# Substitutions in a helical minibinder against a WXG100 family protein

The target was a WXG100 family type VII secretion target from Streptosporangiales, or possibly one domain of it.

Target sequence: MDDQLVPNPRHARLKNLLAEAEDRAHEVRTAYRDALTAMRSQTVWTGPTAEKWADELEEQHRRLVRLAQRVVDAIEVELHRHPAMVTRSEADAARRELAGRI

Starting binder sequence: QLKKDFIDLLKFLIKLVEEMQKVNSEIQERFEKFMKYIKKSGSKKKKNEQRRFLENIAKKLDKQEEELEEMKEELEEELEASKQ

Structure prediction before any mutation:
């Protein structure tokens, strides 16, 4: 009896989660860009306090970027463990494990 | 095994999002200290420009916090559905 290949529910769910994480990572990478540019240009204010704040913002921004990338990477690792197409039997088993999340 | 691995992923992701929320809160705290410093100085014209700049940053910080909380809530819902 031939088993048809159908979309893998686990892969599809992880792909959707990955897309959301990539959108969040993009927003994190672009966050505060205008603020950092303005602080570094010294067109809004100047002096050691302004420079110190710009340095601190840039440091925390880098921490956010690193964390956002770890989210994306973790999902990608798990996604690559699950083929996009599986047998119908395998897809049915995956749906049962996901407890009704299709 | 597949269910356990997915649950472990979700727990790890929630932890990472919580770390991101903590970093964003630290930015908000330092931003508040900087706002306090700025209010003590400057000409009226510079104060208005600085105030608009700070208000824009505050909006971005609030948006970032809201989106991180939404992401955490979605992950928590997924986790609970997976645990049954």
């Amino acid at each position: 009896m031939d088993d048809q290949l159908v979309p893998n529910p686990r892969h599809a769910r992880l792909k959707n989660l990955l897309a959301e994480a990539e959108d969040r990572a993009h927003e994190v990478r672009t966050a505060y860009r205008d603020a950092l540019t303005a602080m570094r240009s010294q067109t809004v204010w100047t002096g050691p306090t302004a420079e110190k704040w710009a340095d601190e913002l840039e440091e925390q921004h880098r921490r956010l970027v690193r964390l956002a990338q770890r989210v994306v990477d973790a999902i990608e690792v798990e996604l690559h463990r699950h083929p996009a197409m599986v047998t119908r039997s395998e897809a049915d088993a995956a749906r049962r494990e996901l407890a009704g999340r299709i | 095994q597949l269910k356990k691995d997915f649950i472990d992923l979700l727990k790890f992701l929630i932890k990472l999002v919580e770390e991101m929320q903590k970093v964003n809160s630290e930015i908000q705290e330092r931003f508040e200290k900087f706002m306090k410093y700025i209010k003590k100085s400057g000409s009226k014209k510079k104060k208005n420009e600085q105030r608009r700049f700070l208000e824009n940053i505050a909006k971005k910080l609030d948006k970032q916090e809201e989106e991180l909380e939404e992401m955490k809530e979605e992950l928590e819902e997924e986790l609970e559905a997976s645990k049954q």

All structures and binding outcomes described here were computed, not measured.

## 1. Binder positions 12, 13 and 30

Predicted affinity for the F12->H + L13->I + R30->L candidate fell sharply. In the binder's first helix, F12 had rested on target A74, L13 had met target V71 and I75, and R30 had formed a salt bridge with target E56. The candidate could not be placed on the target with confidence, so its contacts were unknown. A more polar ring, a differently branched side chain or the lost charge could each have contributed. The starting sequence remained the working design.

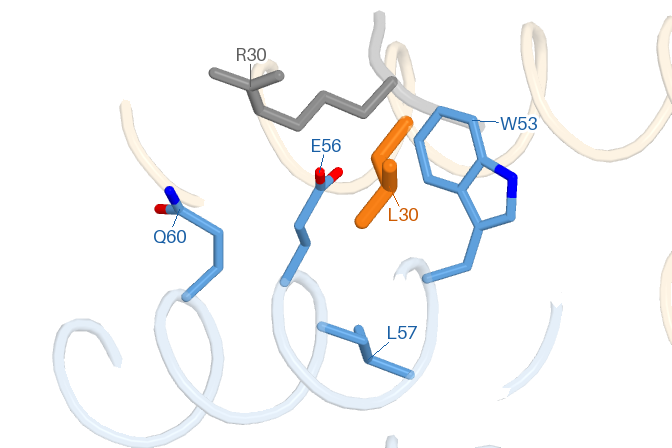
R30->L near target W53, E56, L57 and Q60, with the old side chain in gray, the new one in orange and target residues in blue. In every panel, a dashed line is a polar contact in that particular model; only those that persist from model to model count as bonds in the text.

## 2. Binder position 57

In silico, I57->L raised affinity for the target. In the binder's second helix, isoleucine had touched target A35 and W53; leucine kept both and added target Y32. Leucine branches farther from the backbone and suits a helix well, which may have helped it settle between the aromatic rings. Elsewhere, the binder gained a backbone hydrogen bond from L2 to target E97 and lost the salt bridge from E78 to target R101. This candidate became the working design.

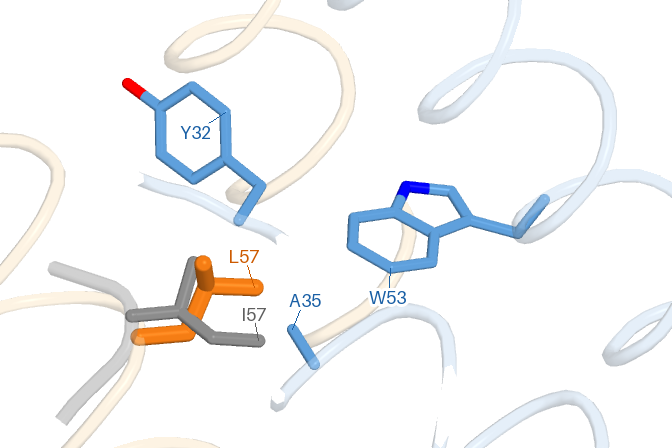
I57->L among target Y32, A35 and W53.

## 3. Binder position 23

Following V23->I, the modelled complex was less stable. Both side chains lay against target Q60, R63 and L64, so the extra carbon found no new partner. The contacts did not explain the decline, and valine was retained.

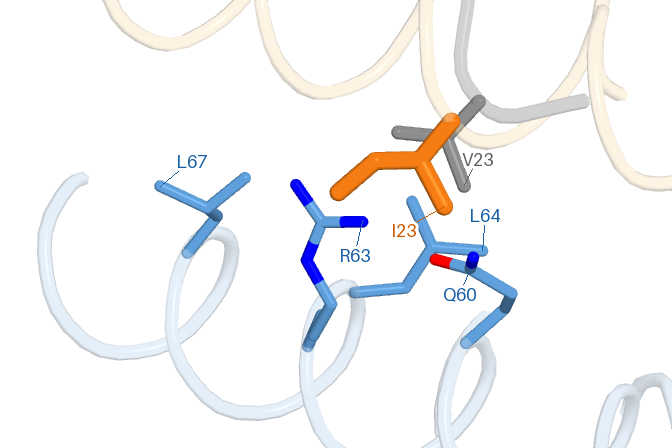
V23->I beside target Q60, R63, L64 and L67.

## 4. Binder position 67

With E67->K, the binder was predicted to bind less tightly. The glutamate, in the second helix, had formed a salt bridge with target R24, although it also sat near the like charge of target E27. Lysine still touched R24 but brought positive charge up against it. Exchanging attraction for repulsion was the likely cause, and the substitution was dropped.

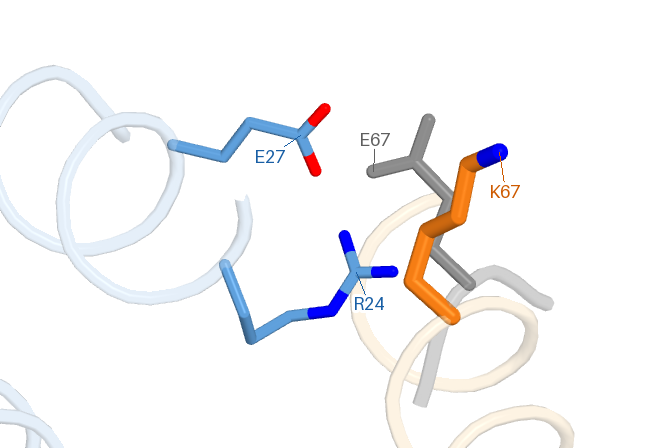
E67->K beside target R24 and E27.

## 5. Binder positions 9, 53 and 71

The predicted effect of L9->N + F53->Y + M71->I was a large loss of binding. Binder L9 had lain against target A74 and E78, whereas asparagine only hydrogen-bonded to E78. Binder F53 had reached target A35, A38, M39 and W45, of which tyrosine kept only A38. Isoleucine at 71 stayed on target R24 but exchanged A21 for E20.

The whole binder also shifted. Adding polar groups at largely nonpolar sites was a plausible cause, though no single substitution could be blamed. None was kept.

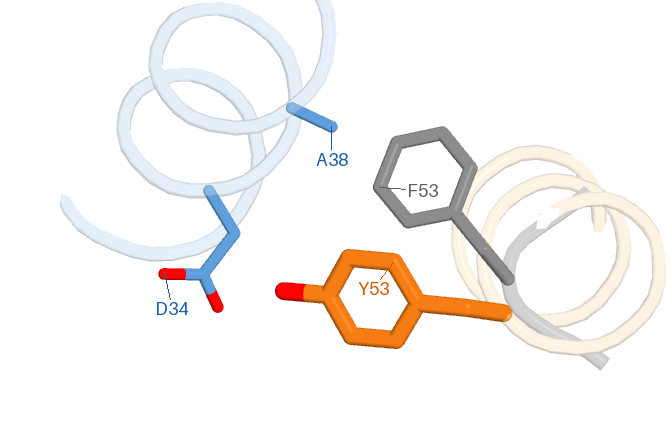
F53->Y near target D34 and A38, with the old binder laid onto the new pose.

## 6. Binder positions 9, 23 and 49

Predicted affinity for the L9->F + V23->I + E49->S candidate stayed about the same. Phenylalanine at 9 kept target A74 and E78 and added L14 and I75, while isoleucine at 23 now reached target L67. Binder E49 had only grazed target T43 and V44, and serine made no lasting contact. Since V23->I alone had been unfavorable, its companions may have offset it. The working design was unchanged.

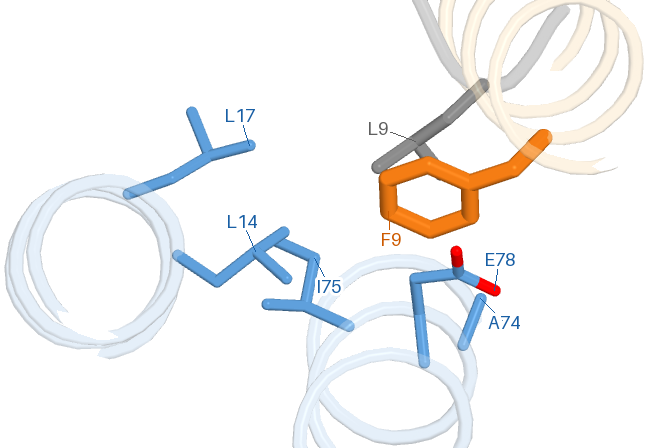
L9->F among target L14, L17, A74, I75 and E78.

## 7. Binder positions 6, 49 and 60

In silico, F6->L + E49->I + K60->T increased affinity for the target. Binder F6 had touched target R10, R13 and L14; leucine kept only R10. Isoleucine at 49 settled against V44 in a target loop that glutamate had merely brushed. Threonine at 60 gave up lysine's salt bridge with target D34 and leaned on target Y32.

Nearby, binder F53 gained target W53 and binder Q64 gained target A31 and Y32, while binder L57 lost target A35. Closer nonpolar packing along the second helix may have outweighed the losses, but the individual contributions were not separated. All three substitutions entered the working design.

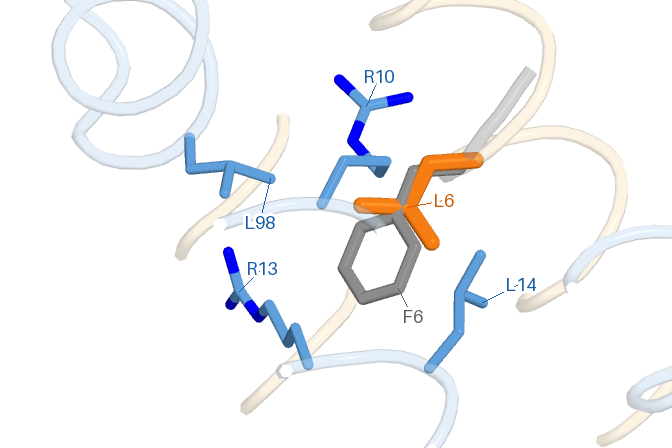
F6->L near target R10, R13, L14 and L98.

## 8. Binder positions 6, 64 and 71

Following L6->Y + Q64->W + M71->N, the complex was predicted to be less stable. Tyrosine at 6 added target L14 to R10. Tryptophan at 64 kept target A31 and reached E27 and V28, but left Y32. Binder M71 had covered target A21 and R24, whereas the short, polar asparagine scarcely met R24. Losing the Y32 or methionine contacts may have cost more than the larger rings supplied. The candidate was set aside.

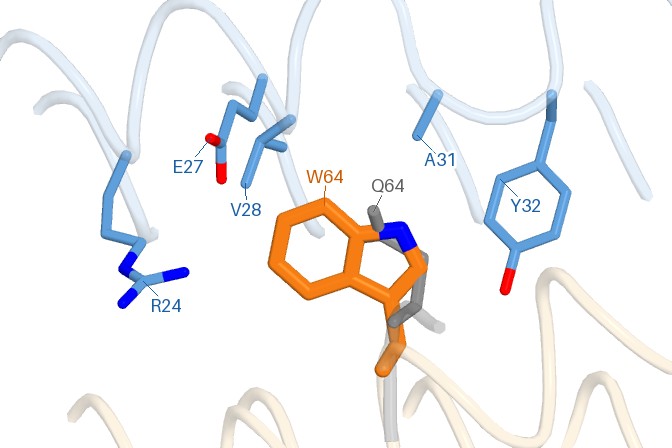
Q64->W near target R24, E27, V28, A31 and Y32.

## 9. Binder positions 5, 23 and 81

With D5->N + V23->I + A81->V, the binder was expected to bind about as tightly as before. Asparagine at 5 removed a negative charge near target E78 but made only faint contact. Isoleucine at 23 met the same target residues as valine, and position 81 remained marginal, near target R13 and L98. Relief of repulsion might have balanced a cost at 23, though this was not isolated. Nothing was carried forward.

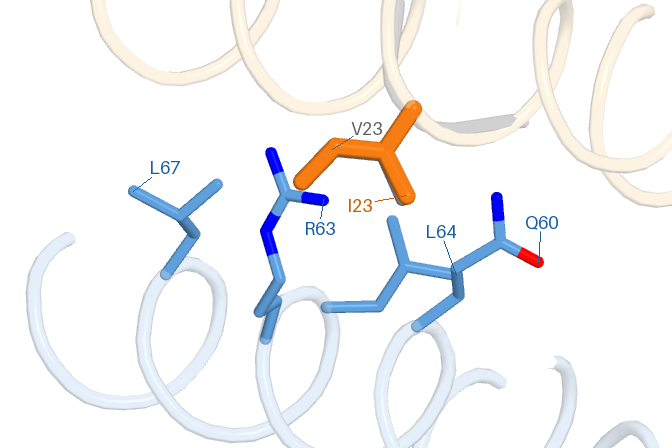
V23->I alongside target Q60, R63, L64 and L67.

## 10. Binder position 53

The prediction for F53->L was reduced binding. The phenylalanine had spanned target A35, A38, M39, V44, W45 and W53, a hydrophobic patch formed by a loop and its flanking helices. Leucine retained A38, V44 and W45 but lost the others. Hydrophobicity alone seemed insufficient here: the site apparently needed the reach of a flat ring, and candidate 5 hinted that the ring was best left without a hydroxyl. Phenylalanine stayed.

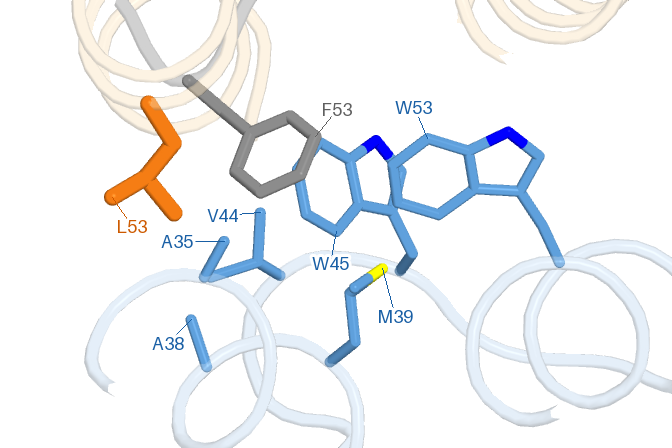
F53->L within target A35, A38, M39, V44, W45 and W53.

## 11. Binder position 74

Predicted affinity for the E74->L candidate was essentially unchanged. Binder E74 had sat close to target E20, and leucine replaced that pairing of like charges with a packing contact. The repulsion had probably been mild, as it often is where water can screen charges. The working design kept its glutamate.

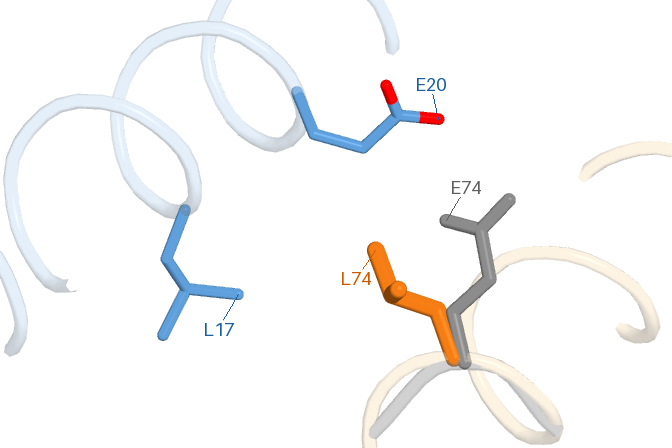
E74->L beside target L17 and E20.

## 12. Binder position 63

In silico, K63->Q had little effect on affinity. The lysine had only skimmed target E27, and glutamine made no persistent contact. Opposite charges this loosely associated apparently contributed little. The substitution was not adopted.

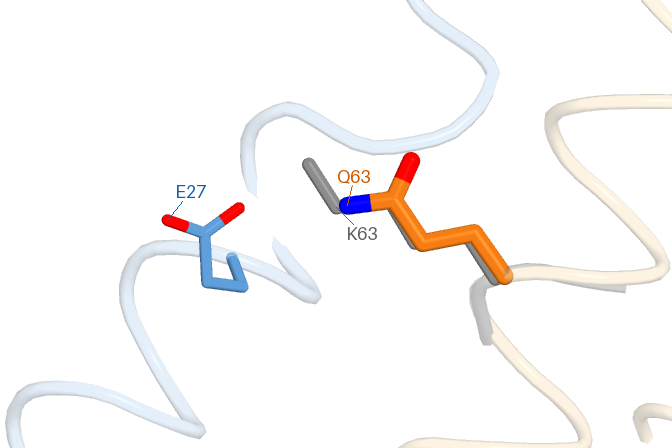
K63->Q near target E27.

## 13. Binder positions 9, 70 and 84

Following L9->M + E70->D + Q84->H, the modelled complex was about equally stable. Methionine at 9 kept target A74 and E78 and added I75, again suggesting room for different hydrophobic shapes. Neither acid at 70 engaged the target steadily. At the binder's end, histidine lost the backbone hydrogen bond that Q84 had made with target G100, and binder L2 lost its own to target R10. These terminal bonds seemed dispensable in this combination. The working design stood.

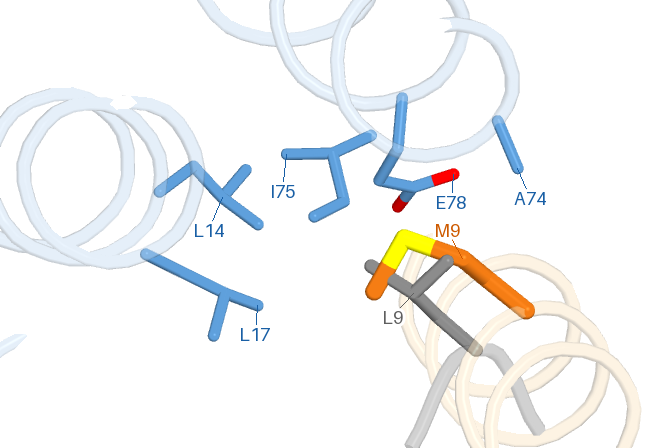
L9->M among target L14, L17, A74, I75 and E78.

## 14. Binder position 74

With E74->D, the binder was predicted to hold the target about as tightly. The shorter acid withdrew from target E20 and found no other steady partner. Together with E74->L, this suggested that the nearby like charge carried little penalty. Glutamate was again retained.

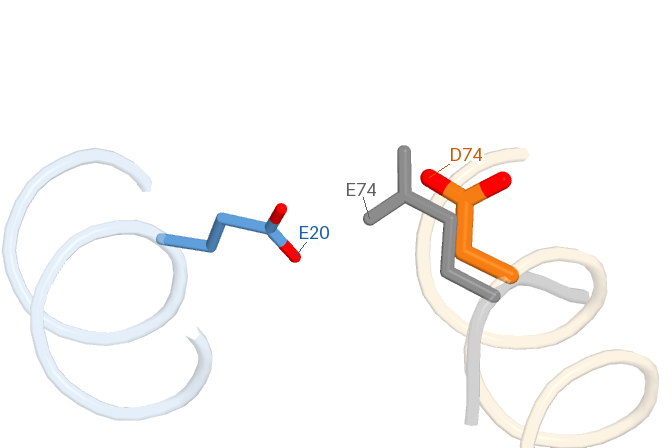
E74->D near target E20.

## 15. Binder positions 19, 57 and 67

The computed verdict on E19->S + L57->Y + E67->N was little change in binding. Serine at 19 still touched target L67. Tyrosine at 57 kept target Y32 but exchanged target W53 for target L57. Asparagine at 67 replaced the salt bridge with hydrogen bonds to target R24, including its backbone, and no longer set a negative charge beside target E27. Unlike lysine, a neutral polar residue thus seemed an acceptable partner for R24, at least in this company. None of the three was kept.

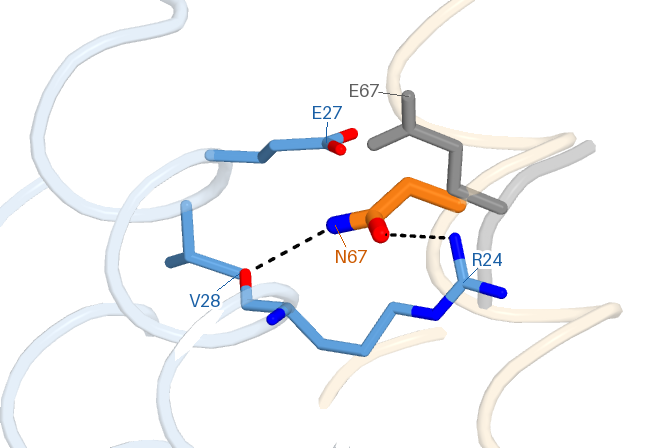
E67->N beside target R24, E27 and V28.

## 16. Binder positions 34, 50 and 64

Predicted affinity for the F34->K + Q50->R + Q64->V candidate held roughly level. Binder F34 had touched target M39, W45 and W53. Lysine kept only W53 but formed a salt bridge with target E56, while binder R30 lost its own bridge to that residue. Arginine at 50 preserved glutamine's hydrogen bond to the backbone of target V44 and its packing against V44 and W45. Valine at 64 kept target Y32 but lost A31. Gains and losses may have cancelled, and the working design was not replaced.

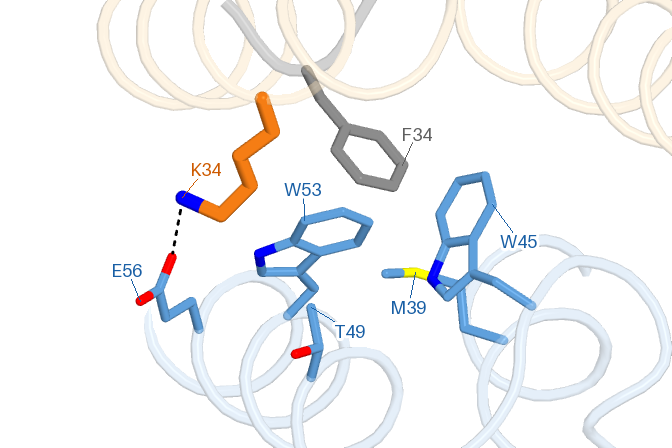
F34->K near target M39, W45, T49, W53 and E56.

## 17. Binder positions 20, 26 and 70

In silico, M20->W + E26->P + E70->T lowered affinity greatly. Binder M20 had fitted against target L64, L67 and A68; tryptophan lost L67 and extended to R24 and V28. Proline at 26 removed a hydrogen bond to target Q60 and a salt bridge with target R63. Position 70 still had no steady partner, and binder Q50 and L54 both lost target W45.

Proline lacks the backbone NH needed within a helix, and tryptophan may have been too bulky, so either could have disturbed the fit. The candidate was discarded.

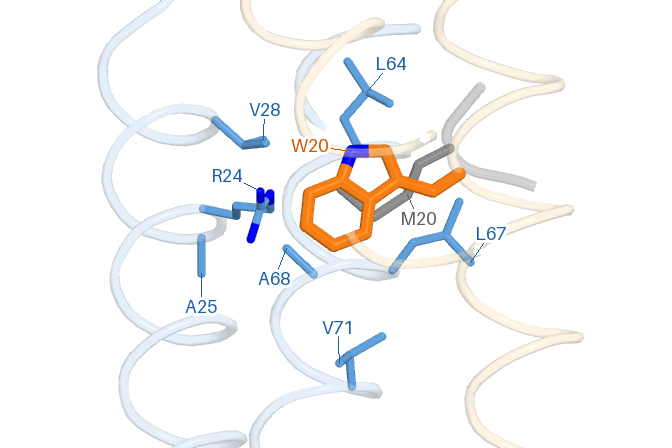
M20->W among target R24, A25, V28, L64, L67, A68 and V71.

## 18. Binder positions 24, 34 and 61

Following N24->Q + F34->L + L61->S, the predicted stability of the complex was about the same. Glutamine at 24 preserved the hydrogen bond to target Y32. Leucine at 34 kept target W45 and W53 but lost M39, and serine at 61 largely gave up leucine's contact with target Y32. Position 34 again appeared more forgiving than position 53, and other binder residues around Y32 may have cushioned the loss at 61. The working design was retained.

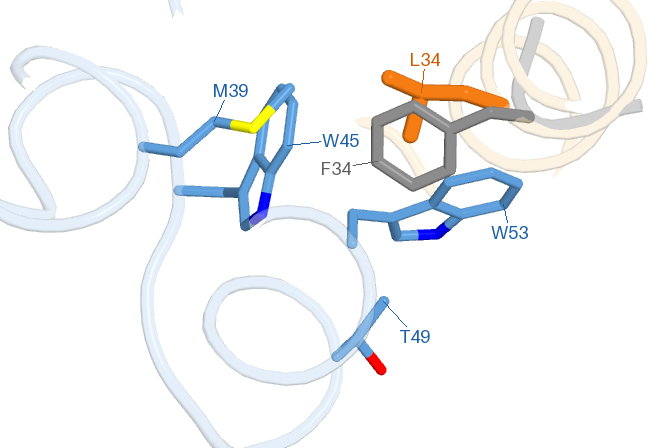
F34->L near target M39, W45, T49 and W53.

## The final design

The best design was candidate 7, which carried F6->L + E49->I + I57->L + K60->T relative to the start. It was predicted to bind better than the starting sequence, with a confidently modelled interface.

Final binder sequence: QLKKDLIDLLKFLIKLVEEMQKVNSEIQERFEKFMKYIKKSGSKKKKNIQRRFLENLAKTLDKQEEELEEMKEELEEELEASKQ

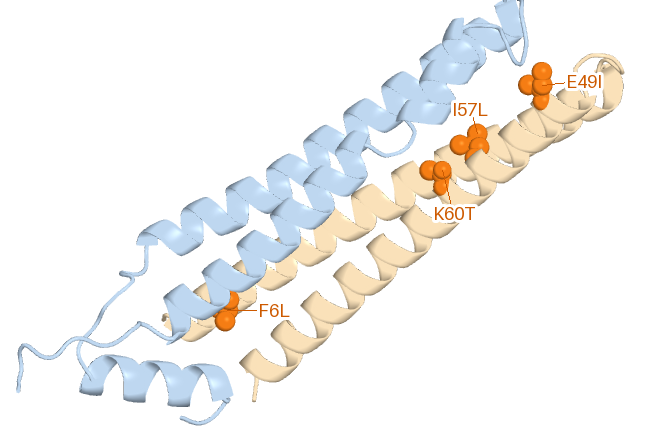
The final complex, with the target in pale blue, the binder in pale orange and side chains that differ from the start as orange spheres.

## What this target wants from a binder

The predictions favored close nonpolar packing by the second helix around target Y32, V44, W45 and W53. The clearest evidence supported phenylalanine at binder position 53 and leucine over isoleucine at 57. Isoleucine at 49 and threonine at 60 helped as a set with leucine at 6. Binder M71 lay against target A21 and R24, and both candidates that replaced it fared worse, though each carried other substitutions.

In the first helix, binder L9, F12, L13, L16, M20, V23 and I27 formed a hydrophobic stripe along the target helix running from L57 to E78. Position 9 accepted other large nonpolar residues in combinations, while valine was preferred at 23. Polar contacts came from binder N24 with target Y32, E26 with target R63, R30 with target E56, and Q50 with the target V44 backbone. Opposite target R24, position 67 suited an acid or possibly a neutral amide. Positions 63 and 74 mattered little.

The predictions argued against a positive charge facing target R24 and a smaller side chain at 53. Less directly, they discouraged proline within the first helix, tryptophan at 20, and added polar groups at 9, 53 or 71. Touching more of the target did not by itself improve predicted binding.